# Mutating a minibinder against osmotically inducible protein C

The target was osmotically inducible protein C from Micrococcales.

Target sequence: MDAPPAAPSARSGPASVSATRTGSRRYIGRNARGSEVLIGPVDAPGHFTPGELLKLALAGCAGMSSDRVTARRLGDDFESTVWAHGDSDPVEERYFAVEEEILLELAGLSDADRQKLLTIIGKSIAASCTVGRSVGGSIELSTSVNGELLH

Starting binder: SDKELARLTMEILHKLMRNMWAYGAPMKEYLESKGDDEGFREFRKQHRGMLRIISRIRRLLKRGKYKKAYKLLMKLIKIFEKAVN

All structures and effects on binding were computational predictions, not measurements.

## Design 1: R59→W

Binder R59, on helix 2, only grazed target E140. With tryptophan there, predicted binding was far weaker, and the starting binder remained the parent. The mutant could not be placed reliably on the target. Losing a positive charge beside a glutamate, or adding a bulky ring, may have been responsible.

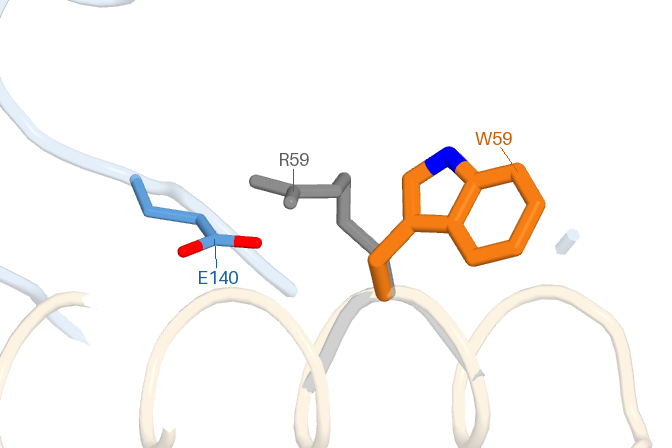
R59→W near target E140, overlaid on the parent's pose, with the old side chain gray, the new one orange and the target blue. The close-ups each come from a single predicted structure, whose polar contacts are dashed; the text goes by what most predictions agree on, which may be fewer bonds.

## Design 2: K62→R

On helix 2, K62 hydrogen-bonded to the backbone of target L141 and, through its own backbone, to target H151. The arginine mutant was predicted to bind much more tightly and became the parent. R62 kept only the H151 bond, but binder M17, W21 and I54 now rested against target F96. The gain may have come from better seating overall, since the local contacts did not explain it.

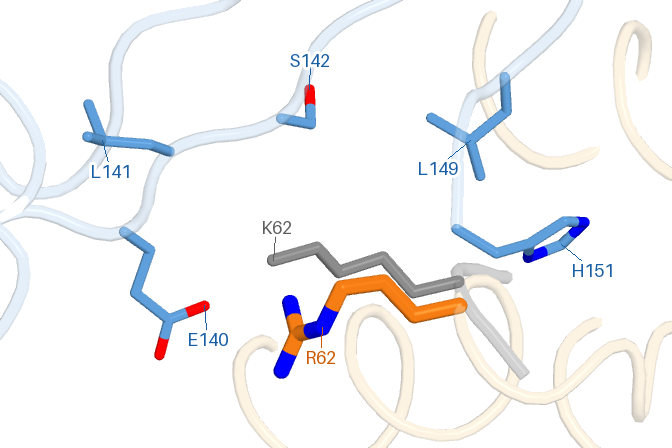
K62→R with target E140, L141, S142, L149 and H151.

## Design 3: L51→I

L51, on helix 2, lay against target F96. Computed binding went down sharply with isoleucine, and the parent was kept. I51 still touched F96, but binder R44 lost packing on target E92, and the salt bridge to target E140 passed from binder R58 to R62. Branching nearer the backbone may have shifted the helix.

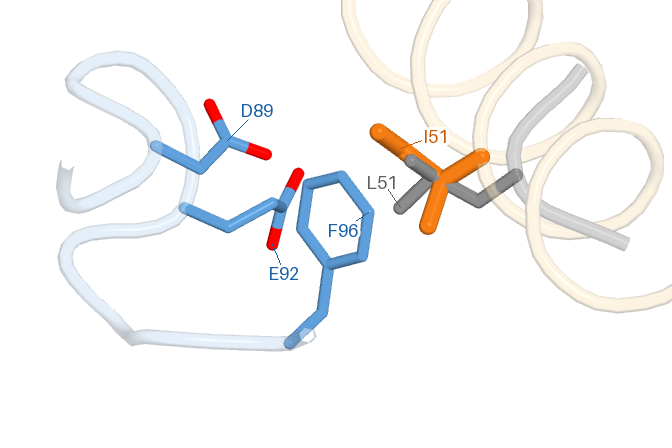
L51→I with target D89, E92 and F96.

## Design 4: R7→Q

R7, on helix 1, had no lasting contact with the target. Glutamine left predicted binding about the same and was not adopted. Q7 merely brushed target G147, suggesting a peripheral position.

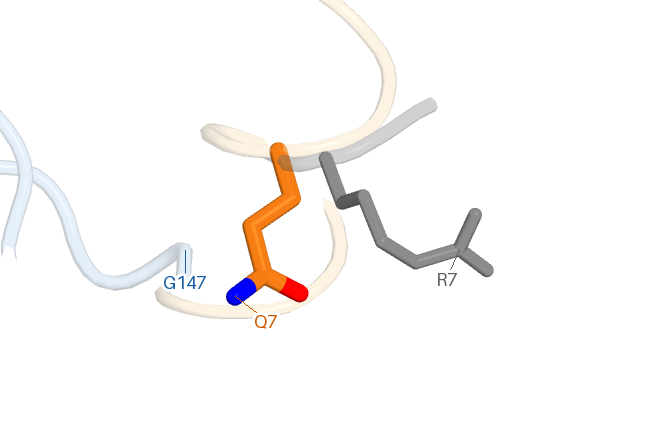
R7→Q near target G147.

## Design 5: L51→Y

Tyrosine replaced the leucine that packed against target F96. This was predicted to impair binding severely, so leucine stayed. Y51 touched F96 and hydrogen-bonded to target D89, but binder W21 came off F96 and binder R44 lost packing on target E92. The larger ring probably disturbed the surrounding fit.

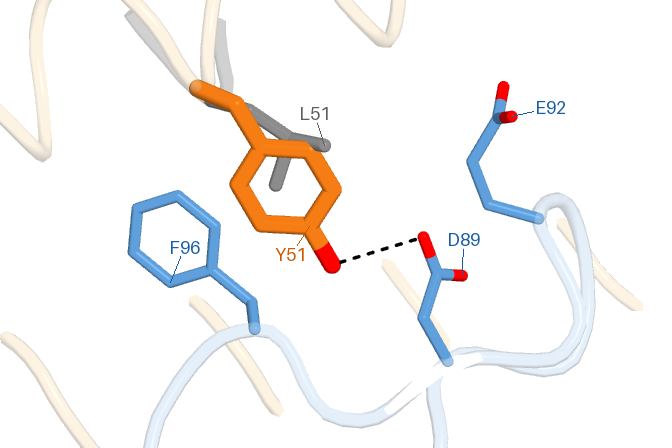
L51→Y with target D89, E92 and F96.

## Design 6: A6→M, W21→Y, A25→G, S55→R

On helix 1, A6 made no stable contact, W21 covered target D87, D89, P90 and F96, and A25 touched P90. On helix 2, S55 hydrogen-bonded to target E140. Predicted binding was stronger, and all four mutations entered the parent.

M6 reached target L149, Y21 traded F96 for target S88, and G25 made little contact. R55 packed on F96 and formed a salt bridge with E140, despite lying near the positive target R94. Binder R62 also paired with E140. Added hydrophobic contact and charge pairing plausibly helped, but no single mutation could be credited.

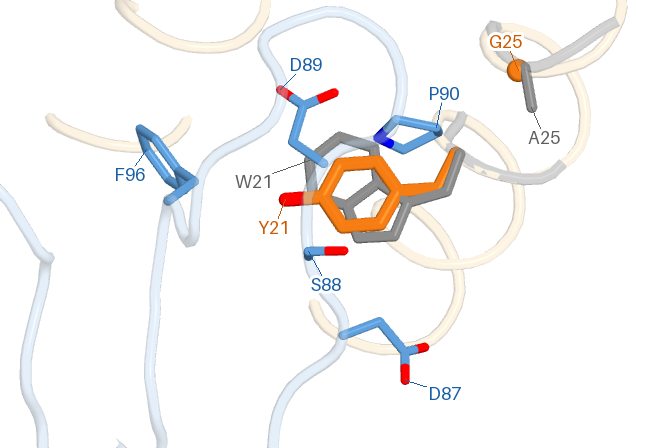
W21→Y and A25→G with target D87, S88, D89, P90 and F96.

## Design 7: R58→W

R58, on helix 2, formed salt bridges with target E99 and E140 and a hydrogen bond to the E140 backbone. Computed binding hardly moved with tryptophan, and the parent stood. W58 lay across target E99, E140 and S142, so broad packing may have offset the lost charge pairs.

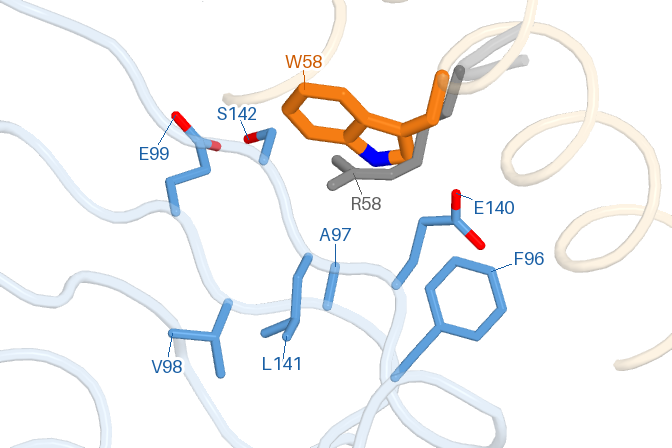
R58→W with target E99, E140, S142 and nearby residues.

## Design 8: M6→A, M17→R, G25→A, R55→S

Binder M6 touched target L149, M17 on helix 1 touched F96, G25 skimmed P90 and V91, and R55 engaged F96 and E140. The combination was predicted to bind much more weakly and was dropped. A25 packed on P90, but A6 and S55 held no contacts, R17 scarcely reached F96, and binder I54 left it. Eroded packing around F96 was a plausible cause, though the mutations were not separated.

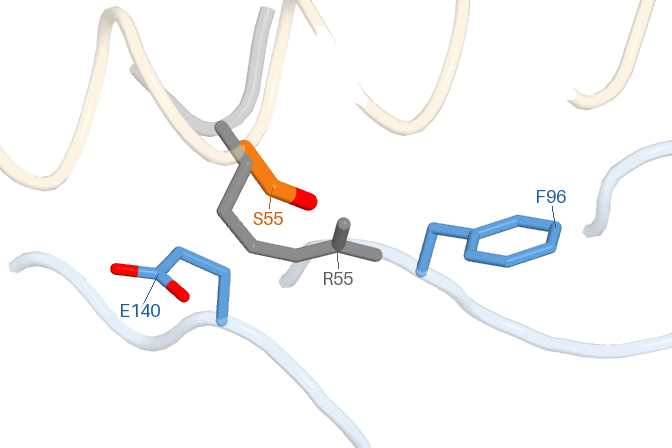
R55→S with target F96 and E140.

## Design 9: K3→L, L31→F, L51→I, I54→E

On helix 1, K3 formed a salt bridge with target E148 near target R114, while L31 had no regular partner. On helix 2, L51 and I54 packed against target F96. Computed binding fell steeply, leaving the parent in place. No dependable binding pose emerged. L51→I had already been unfavorable alone, and a carboxylate beside F96 may have compounded it.

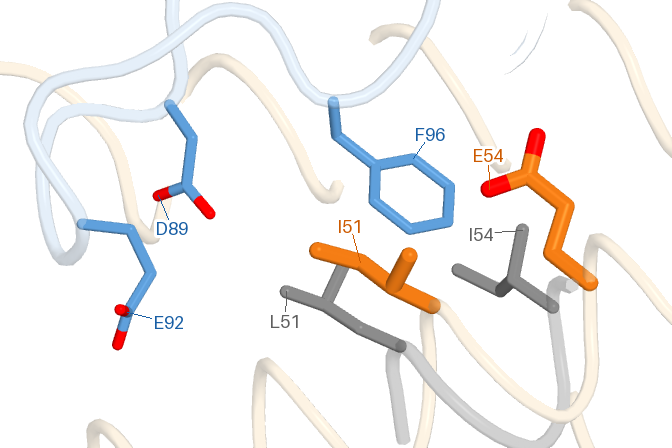
L51→I and I54→E overlaid on the parent's pose, with target D89, E92 and F96.

## Design 10: Y21→V

Binder Y21 spread along the target loop from D87 to P90. With valine, predicted binding was much weaker, so tyrosine was retained. V21 reached only D87 and P90, and binder K28 lost its hold on target V91. A small side chain apparently could not span this loop as an aromatic ring did.

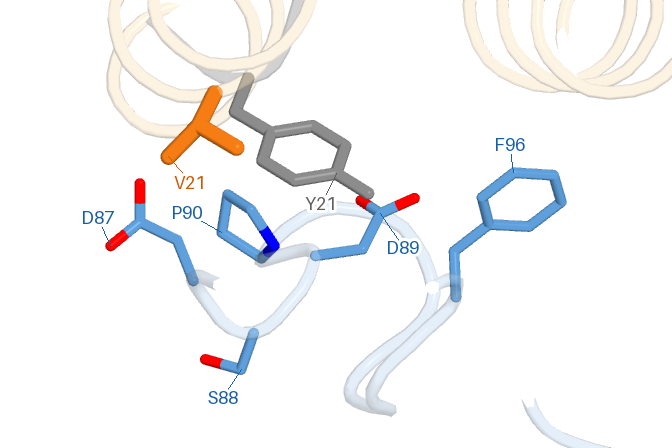
Y21→V with target D87, S88, D89, P90 and F96.

## Design 11: G25→A

Binder G25 only skimmed target P90 and V91. Restoring alanine made essentially no difference to computed binding, and glycine stayed. A25 packed on P90, but that small contact seemed dispensable, making A25→G an unlikely source of the gain in design 6.

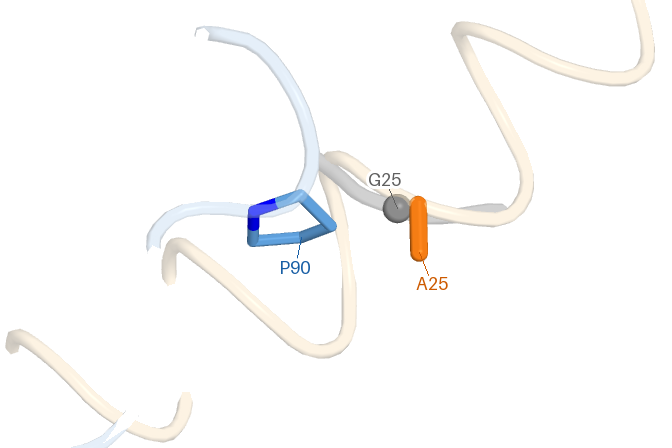
G25→A beside target P90.

## Design 12: H14→R

H14, on helix 1, rested against target E99. Arginine was predicted to improve binding and was carried into the parent. R14 kept the packing and added a salt bridge to E99. Being longer and more reliably charged than histidine, it probably suited the glutamate better.

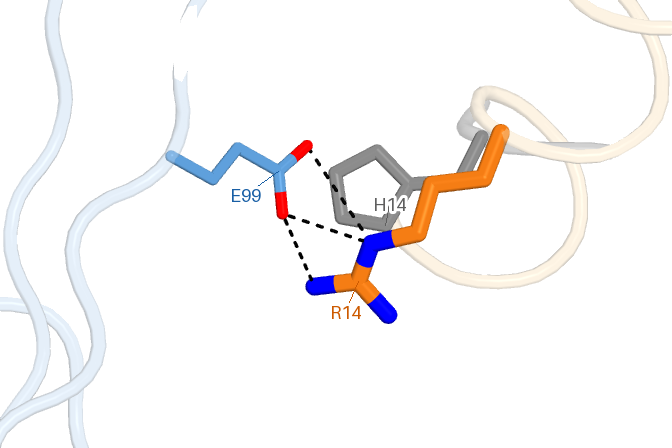
H14→R beside target E99.

## Design 13: L51→I

Isoleucine was tried in the current parent, where L51 still packed on target F96. The mutant was predicted to bind far more weakly and was discarded. I51 kept its own contact, but binder M17 and I54 left F96, and R55 stopped packing on target E140. Leucine's shape seemed to let its neighbors settle against the target.

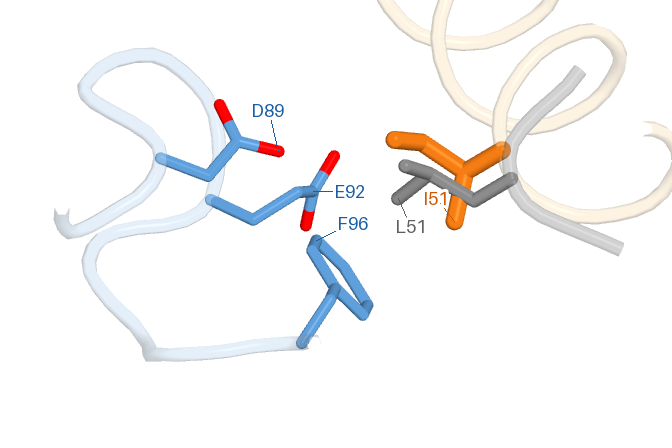
L51→I with target D89, E92 and F96.

## Design 14: I57→V

I57, on helix 2, made no consistent target contact. Predicted binding was practically unchanged with valine, and the parent was kept. V57 also stayed clear of the target, which likely explained why the lost methyl group mattered little.

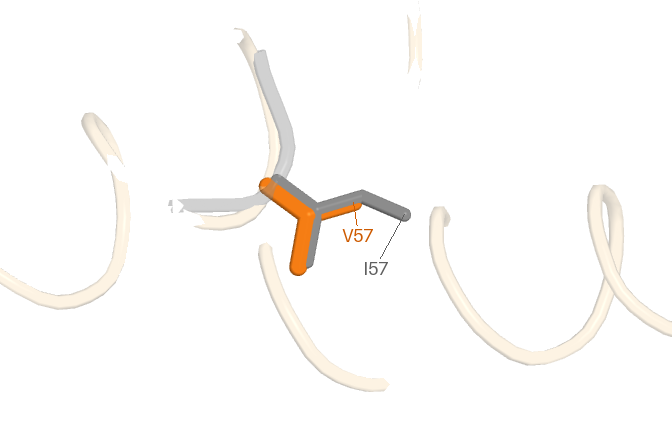
I57→V, with no target residue close enough to draw.

## Design 15: I54→M

Binder I54 sat against target F96. Computed binding went down with methionine, which was not kept. M54 made only glancing contact, binder M17 left F96, and binder R58 lost its bonds to target E99 and S142. Flexible methionine may have supported this patch less firmly than isoleucine.

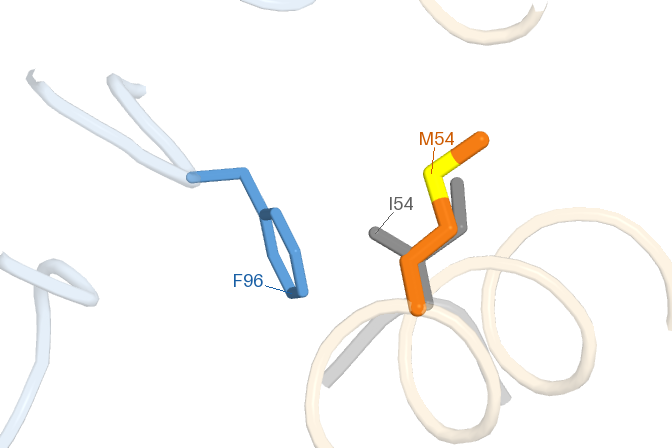
I54→M beside target F96.

## Design 16: M6→E, K28→Y, R44→H, R58→H

Binder M6 touched target L149. K28, on helix 1, bonded to the backbone of target P90 and V91 and paired with E93. On helix 2, R44 paired with target E92, and R58 bonded to E99 and S142. Together the mutations were predicted to impair binding greatly, and none was kept.

E6 held L149 and hydrogen-bonded to target H151, and H58 packed on target E140. However, Y28 lost contact, H44 barely reached the loop, and binder R48 lost its salt bridge to E92. Stripping positive charge from a binder facing so many glutamates was a likely collective cause.

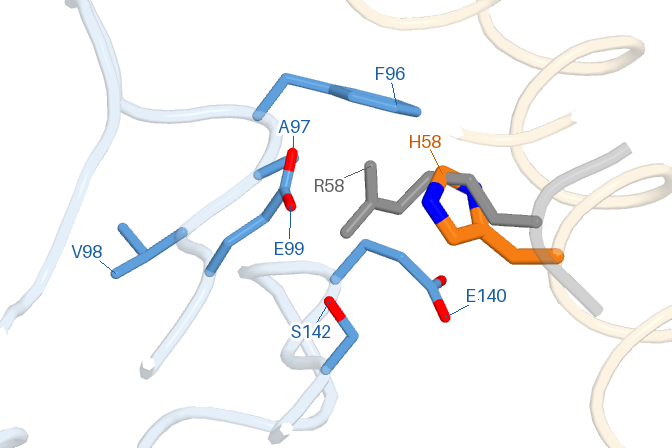
R58→H with target E99, E140, S142 and nearby residues.

## Design 17: H47→W, L51→M, I54→V, R55→S

On helix 2, H47 hydrogen-bonded to target D89 and touched V91. L51, I54 and R55 packed on target F96, with R55 also paired to E140. Predicted binding was far weaker, and the parent remained. W47 and M51 preserved their contacts, but V54, S55 and binder M17 no longer packed on F96, and S55 hardly reached E140. These shared losses probably outweighed new packing of binder M10 on target L149 and binder Y66 on target H151.

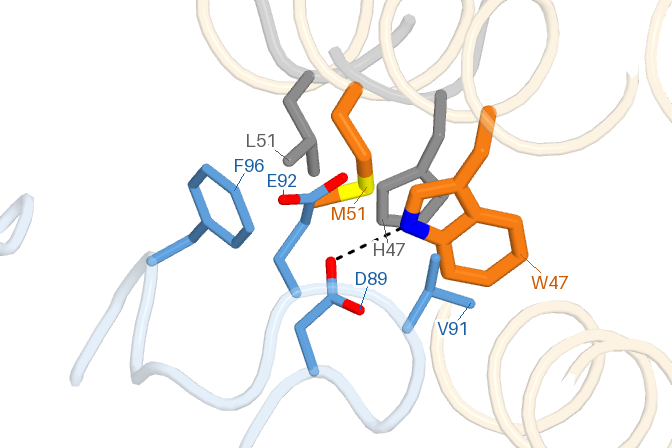
H47→W and L51→M with target D89, V91, E92 and F96.

## The final binder

Design 12 was the best overall, carrying A6→M, H14→R, W21→Y, A25→G, S55→R and K62→R. It was predicted to bind far more tightly than the starting binder, with a confidently modelled interface.

Final binder: SDKELMRLTMEILRKLMRNMYAYGGPMKEYLESKGDDEGFREFRKQHRGMLRIIRRIRRLLRRGKYKKAYKLLMKLIKIFEKAVN

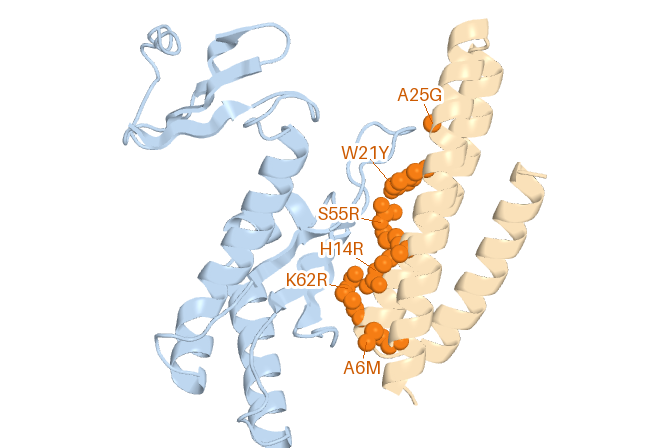
The final complex, with the target pale blue, the binder pale orange and the mutated side chains as orange spheres.

## What the target wants

The predictions favored close hydrophobic packing on target F96 by binder M17, L51 and I54. Leucine at 51 beat both isoleucine and tyrosine, and isoleucine at 54 beat methionine. They also favored an aromatic residue at binder position 21 along the target's D87–P90 loop, with binder F43 and H47 against V91 nearby.

Around this patch, the models favored long, positive side chains facing the target's glutamates. Binder R14 and R58 paired with E99; R55, R59 and R62 with E140; R44 and R48 with E92; K28 with E93; and K3 with E148. Single mutations supported arginine at 14, 59 and 62, whereas 58 also accepted tryptophan. Positions 7, 25 and 57 tolerated the modest changes tried.

The predictions argued against reshaping the side chains around F96, shrinking position 21, placing tryptophan at 59, or removing several positive charges together.